Mutating a minibinder against Streptomyces MlaB

The target was the MlaB component of the ABC-type transporter Mla from Streptomyces, or possibly one domain of it.

Target sequence: MSPEPARPRPAAAAPVPAGPRLDVYPLTGRRGFRAAGEVSLPTRVIWERALERAVREGEDVYYLELSALTFVDVAGAGVLADAARSLGEGRRLVLHRPPGSLPRVLDLLWPGLAGIEVSAS

Starting binder sequence: SNLGLNLSKETKERIRVILKEVKSEIKEAKRKVKEKKEAGDPDLEKDELYLRMLQKDFVMWLELLNN

Computed backbone of the complex, before any changes:
């Protein structure tokens, strides 16, 4: 990771990122991340990498703090479902305060999915 | 409809119910935003965000139904 591009282009002005953003921050004091913004096509790679990390980190409980998520599309819910299915026995993702549509999409399209726990608190 | 999703008739009907519910929530959220805007309520931004969330959800469900 570089703090500044080694050779920034001499454009008149750097384009301001337009459209949806997703920021992912590691939680302190527990295994997990907080996500803020939107999960959709422009941010899907960010979401995928965060969930890949969650799967690889190998803990019994991994926390996703989602109260600052404003939207998750169907494909984004699918990434989460795939991550949950990739967990081993006795592991789960805990979704804290997800946007209301996310549990609905999961229940509708991935009924009976193991490895996810939803927490409103 | 070229995404290759083969939603059952039951699933499509469940989506239609969800759309009706979200549409109703949008109407109430719009009413609340209007009321808070007219009152100068400092919490207006939160209600506006919630309205935008509901509107995006509605589009997502509608697109899923009509794929």
């Amino acid at each position: 990771m570089s703090p500044e591009p080694a050779r920034p282009r001499p454009a008149a002005a750097a384009p301001v990122p337009a459209g949806p953003r997703l920021d992912v921050y590691p939680l302190t004091g527990r295994r997990g991340f907080r996500a803020a913004g939107e999960v959709s096509l422009p941010t899907r790679v960010i979401w995928e990498r965060a969930l890949e990390r969650a799967v690889r980190e190998g803990e019994d409980v991994y926390y996703l703090e989602l109260s600052a998520l404003t939207f998750v599309d169907v494909a984004g819910a699918g990434v989460l479902a795939d991550a949950a299915r990739s967990l081993g026995e006795g592991r789960r993702l805990v979704l804290h305060r997800p946007p209301g549509s996310l549990p609905r999409v999961l229940d509708l399209l991935w009924p009976g999915l193991a490895g996810i726990e939803v927490s409103a608190s | 409809s070229n995404l290759g999703l083969n939603l059952s008739k039951e699933t499509k009907e469940r989506i239609r119910v969800i759309l009706k519910e979200v549409k109703s929530e949008i109407k109430e959220a719009k009413r609340k935003v209007k009321e808070k805007k007219e009152a100068g309520d400092p919490d207006l931004e939160k209600d506006e965000l919630y309205l935008r969330m509901l509107q995006k959800d509605f589009v997502m469900w509608l697109e899923l139904l009509n794929n």

All structures and outcomes here were computed rather than measured, so read every effect on binding as a prediction.

1. M53→R in the binder likely made it a better binder than the starting design. In the binder's second helix, methionine had rested against T70 in a target loop. Arginine kept that contact and added a hydrogen bond to the T70 backbone. Loops often leave backbone carbonyls exposed, and a long hydrogen-bond donor probably suited this one. The mutation was carried forward.

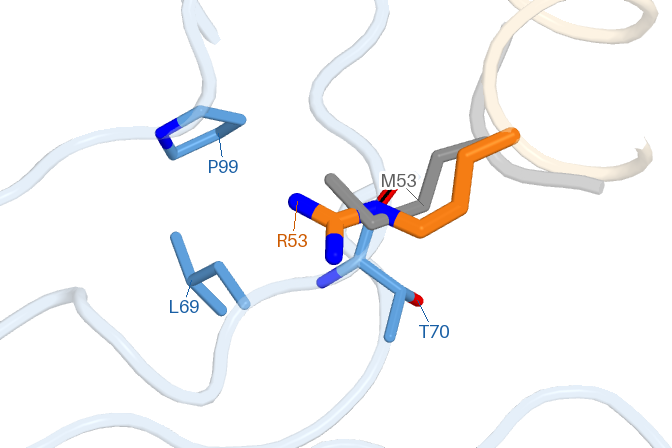
M53→R near target L69, T70 and P99, with the old side chain in gray, the new one in orange and target residues in blue. The close-ups each come from a single predicted structure, whose polar contacts are dashed; only those that persist from model to model count as bonds in the text.

2. Applied to this binder, M60→K was predicted to be highly detrimental to binding. Methionine, also in the second helix, had lain against target F71, D73, V74 and V105. The mutant could not be placed reliably on the target, perhaps because burying a charge in this largely nonpolar patch was too costly. M60 stayed.

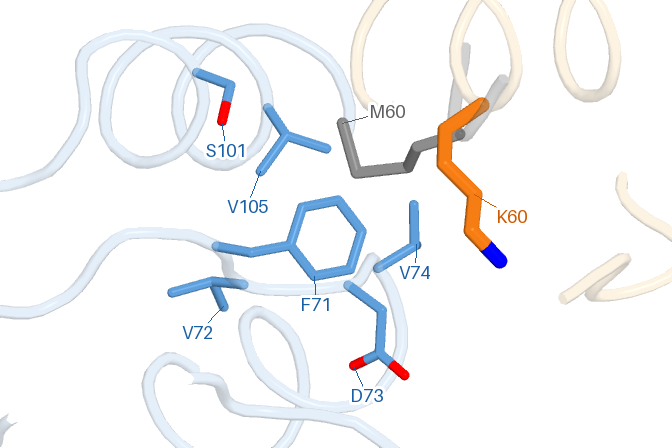
M60→K among target F71, D73, V74 and V105.

3. E21→S impaired predicted binding relative to the best design so far. Glutamate in the binder's first helix had formed a salt bridge with target R104, which the short, neutral serine scarcely reached. Binder L3 also lost contact with target A75. The missing charge pair was the likeliest cause, and the mutation was dropped.

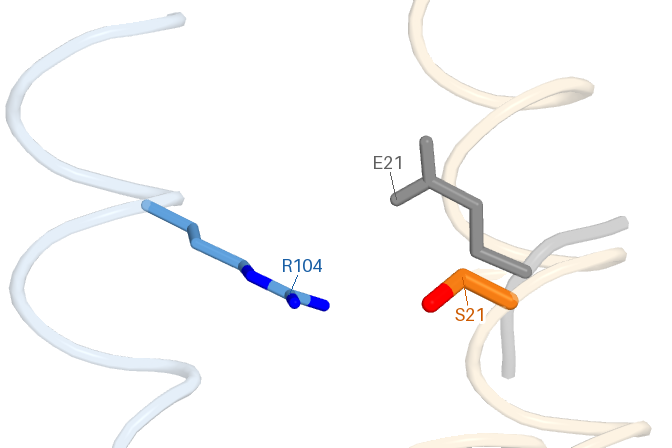
E21→S beside target R104.

4. L3→Q versus the best design so far: the predicted advantage went to the existing design. Leucine, in a binder loop, had touched target A75, whereas glutamine found no lasting partner. Binder W61 gained a contact with target S101, but binder L64 lost one with target V74. The polar side chain may have loosened these nonpolar contacts, and L3 was retained.

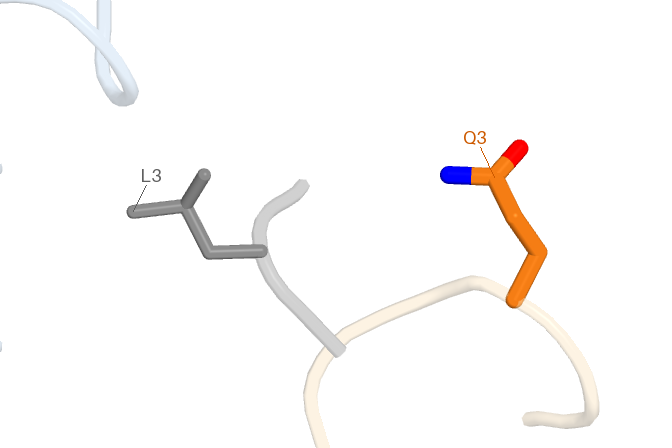
L3→Q, with the old binder overlaid on the new pose and no target residue near enough to draw.

5. With V22→Q, the binder was expected to bind about as strongly as the best design so far. Valine in the first helix had only grazed target R104, and glutamine made no consistent contact, so there was apparently little to lose. The mutation was not kept.

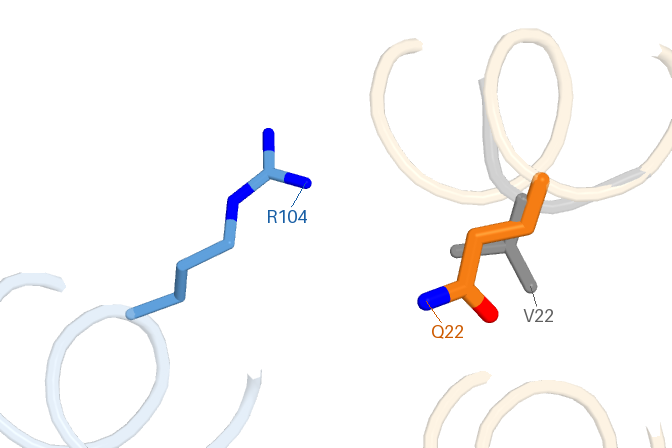
V22→Q with target R104.

6. E21→Y in the binder likely made it a far poorer binder than the best design so far. Tyrosine could not replace the salt bridge to target R104, and no dependable model of the complex emerged. The drop was larger than with serine, suggesting that the bulky ring added a penalty of its own. E21 stayed.

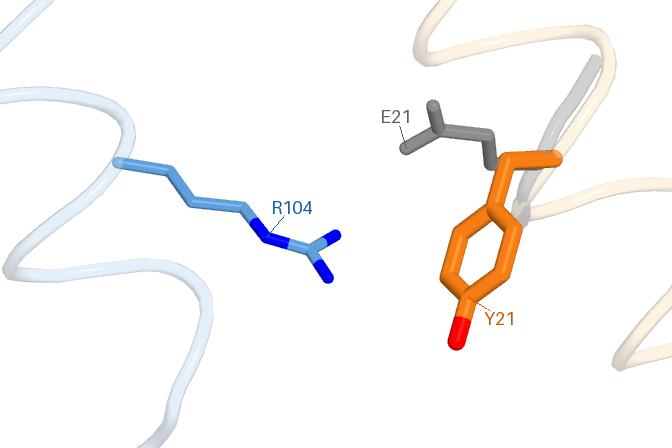
E21→Y with target R104.

7. Applied to the same binder, E21→D was predicted to be detrimental to binding. Aspartate preserved the negative charge but, being one carbon shorter, made only glancing contact with target R104. The salt bridge seemed to need reach as well as charge, and glutamate was again retained.

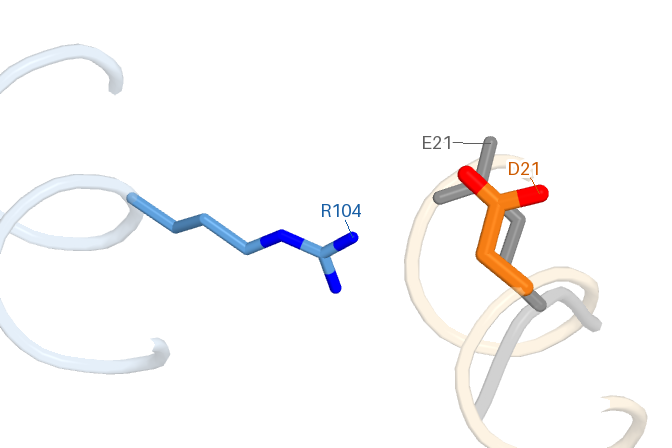
E21→D beside target R104.

8. K56→E sharply impaired modelled binding. Lysine in the second helix had formed a salt bridge with target E38 and leaned on target F71. Glutamate kept only the F71 contact, while binder R53 gained one with target P99. Placing a negative charge near E38 probably introduced repulsion, and the mutant was set aside.

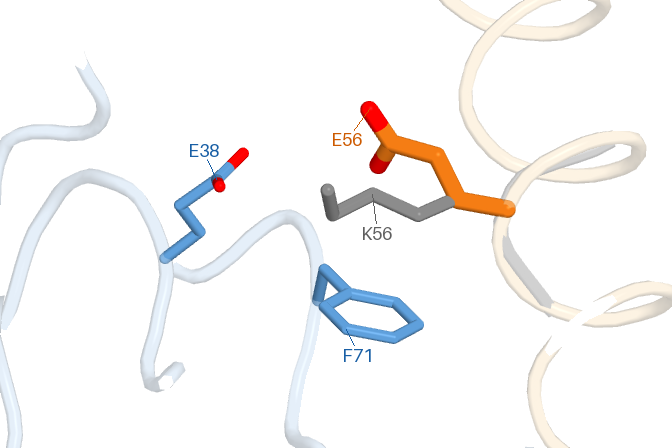
K56→E with target E38 and F71, the old binder overlaid on the new pose.

9. M60→Y versus the best design so far: the existing design held a large predicted advantage and was kept. Methionine had fitted against target F71, D73, V74 and V105, but the tyrosine mutant had no trustworthy placement. A rigid ring with a polar tip plausibly suited this patch much less than a flexible, nonpolar chain.

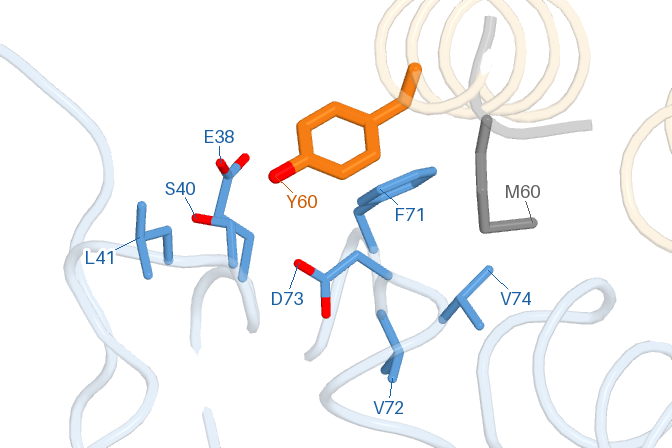
M60→Y with target residues including E38, F71, D73 and V74.

10. With T11→V, the binder was predicted to bind about as strongly as the best design so far. Both side chains touched target L108 from the first helix. They share a similar branched shape, so the threonine hydroxyl appeared to matter little. T11 remained.

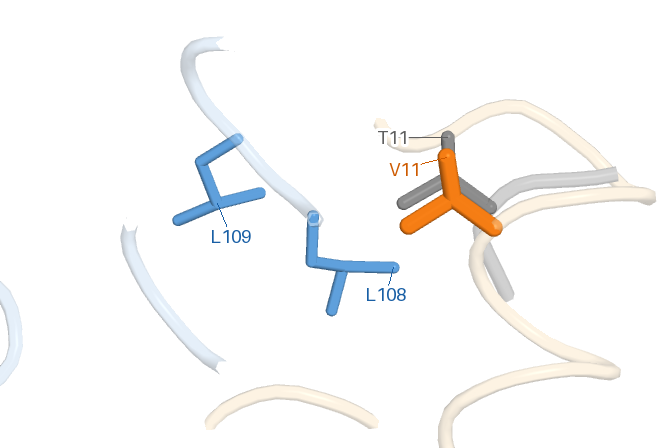
T11→V near target L108 and L109.

11. L64→Y in the binder likely made it a much poorer binder than the best design so far. Leucine, late in the second helix, had nestled against target V74 and L109. No reliable bound arrangement was found for the mutant, so crowding by the larger, more polar tyrosine was only a possible explanation. The mutation was dropped.

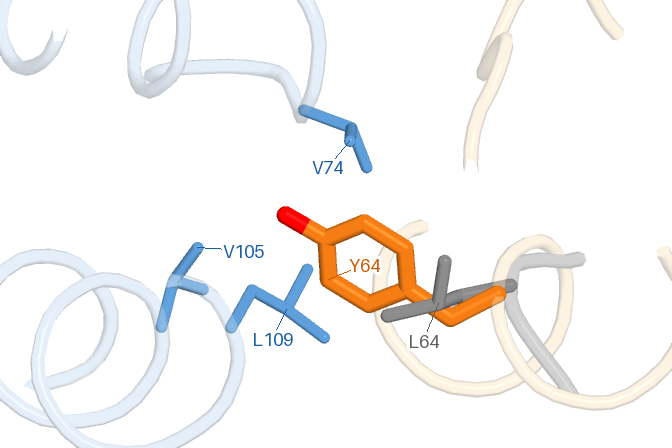
L64→Y with target V74, V105 and L109.

12. Applied to this binder, M60→F was predicted to be detrimental to binding. Phenylalanine kept methionine's partners and added target S101. Binder R53 gained hydrogen bonds to the backbone of target L66 and R97 and a contact with P99, while binder L64 lost target L109. These changes did not clearly explain the decline, though the ring may have shifted the helix. It cost less than lysine or tyrosine, consistent with a nonpolar site, but M60 stayed.

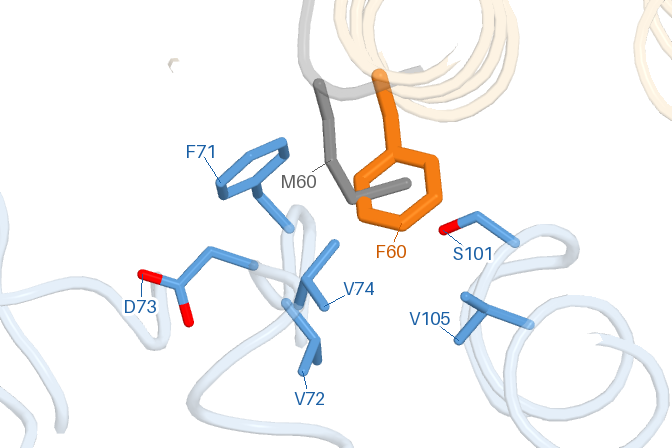
M60→F among target F71, D73, V74, S101 and V105.

13. W61→Q severely impaired predicted binding. Tryptophan in the second helix had covered R104, V105 and L108 on a target helix. With glutamine, the binder's position on the target became uncertain, probably because a smaller, polar side chain could not replace that broad nonpolar surface. W61 was retained.

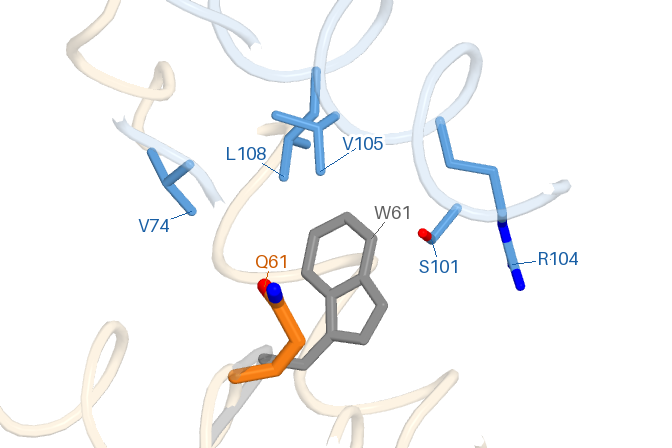
W61→Q with target R104, V105 and L108, the mutant overlaid on the earlier design's pose.

14. K56→G versus the best design so far: the predicted advantage went to the mutant. Glycine gave up the salt bridge with target E38 and only brushed target T70 and F71. Binder L3 lost target A75, and binder M60 lost target F71. In exchange, binder R52 met target T70, and binder R53 gained hydrogen bonds to the backbone of target L66 and S67. Removing the side chain may have let the helix settle against this loop, without the repulsion suspected for glutamate. The best design so far now carried M53→R + K56→G.

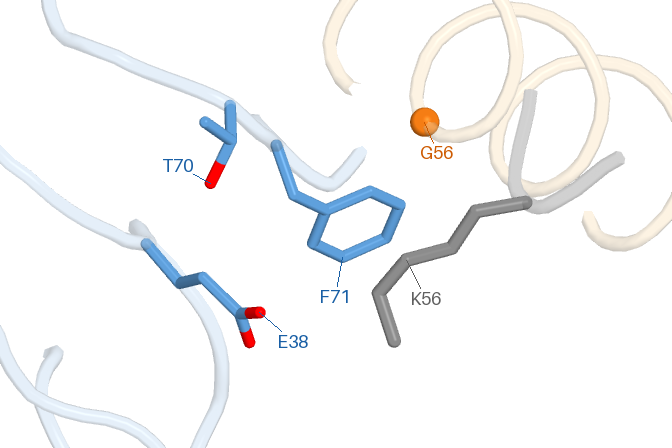
K56→G with target E38, T70 and F71.

15. With T11→I, the binder was expected to bind about as strongly as this updated design. Isoleucine touched target L108, just as threonine and valine had. Extra nonpolar bulk seemed to bring no benefit here, and the mutation was not kept.

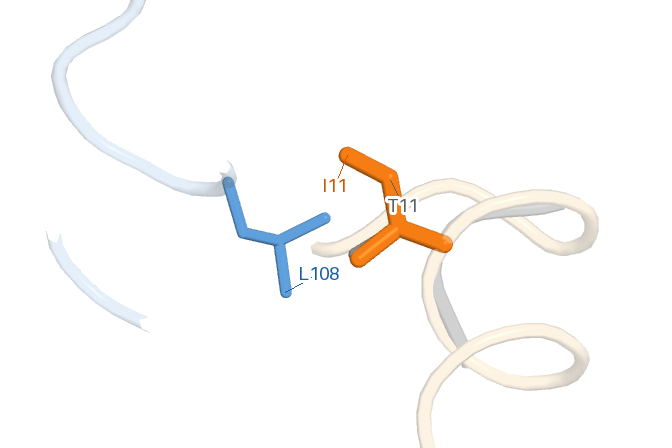
T11→I beside target L108.

16. R14→K in the binder likely left it on par with the best design so far. Arginine in the first helix had lain against target L108, which lysine hardly reached, and binder R52 lost its contact with target T70. Neither contact appeared decisive. R14 remained.

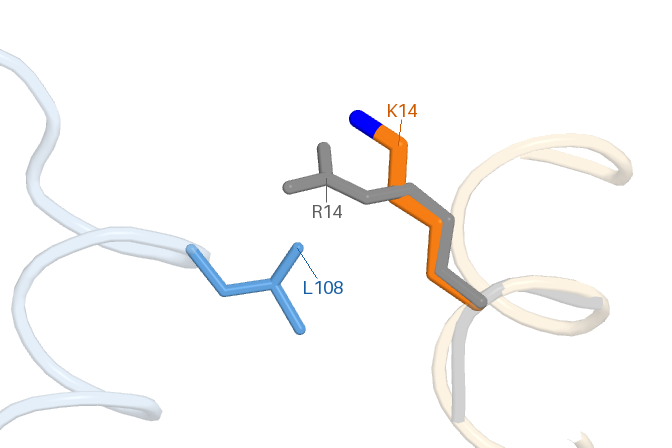
R14→K beside target L108.

17. Applied to this binder, I18→D was predicted to be detrimental to binding. Isoleucine in the first helix had rested against target R104. Aspartate formed a salt bridge with that arginine, but binder E21 lost its own, and the positive charge of binder R14 came close to R104. The mutant seemingly just traded one bridge for another while losing a nonpolar contact and adding repulsion. I18 stayed.

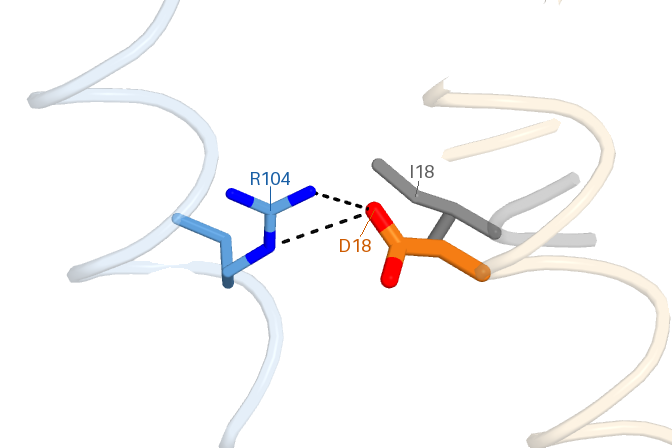
I18→D beside target R104.

18. V59→I did not appreciably move predicted binding. Valine and isoleucine both contacted target F71 from the second helix, and the additional carbon brought no new partner. The mutation was not carried forward.

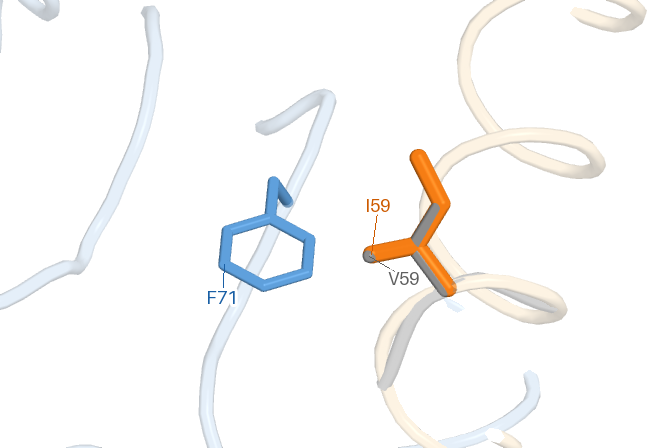
V59→I beside target F71.

The best design overall carried M53→R + K56→G. Its interface was modelled with confidence, and it was predicted to bind far better than the starting design.

Final binder sequence: SNLGLNLSKETKERIRVILKEVKSEIKEAKRKVKEKKEAGDPDLEKDELYLRRLQGDFVMWLELLNN

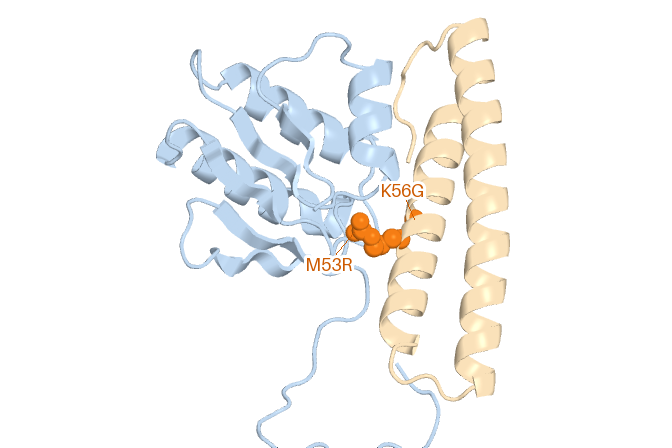
The final complex, with the target in pale blue, the binder in pale orange and the side chains that differ from the start as orange spheres.

For this target, the predictions favor a nonpolar core of binder M60, W61 and L64 against target V74, V105, L108 and L109. Flexible methionine did best at 60, broad tryptophan at 61 and leucine at 64, with nonpolar L3 and I18 in support. Around that core, they favor polar side chains with enough reach: glutamate at binder position 21 to pair with target R104, and arginine at 53 to hydrogen-bond to the backbone of target L66, S67, L69, R97 and P98. Binder D57 also formed hydrogen bonds with target G100 and S101, but it was never varied. At binder position 56, glycine was preferred even over a lysine that made a salt bridge, while the mutations tried at 11, 14, 22 and 59 made little difference.

On the binder, the predictions argue against charge or aromatic rings at 60, tyrosine at 64, glutamine at 3 or 61, acidic residues at 18 or 56, and shortening or neutralizing E21. They also suggest judging any new contact together with what it displaces elsewhere in the interface.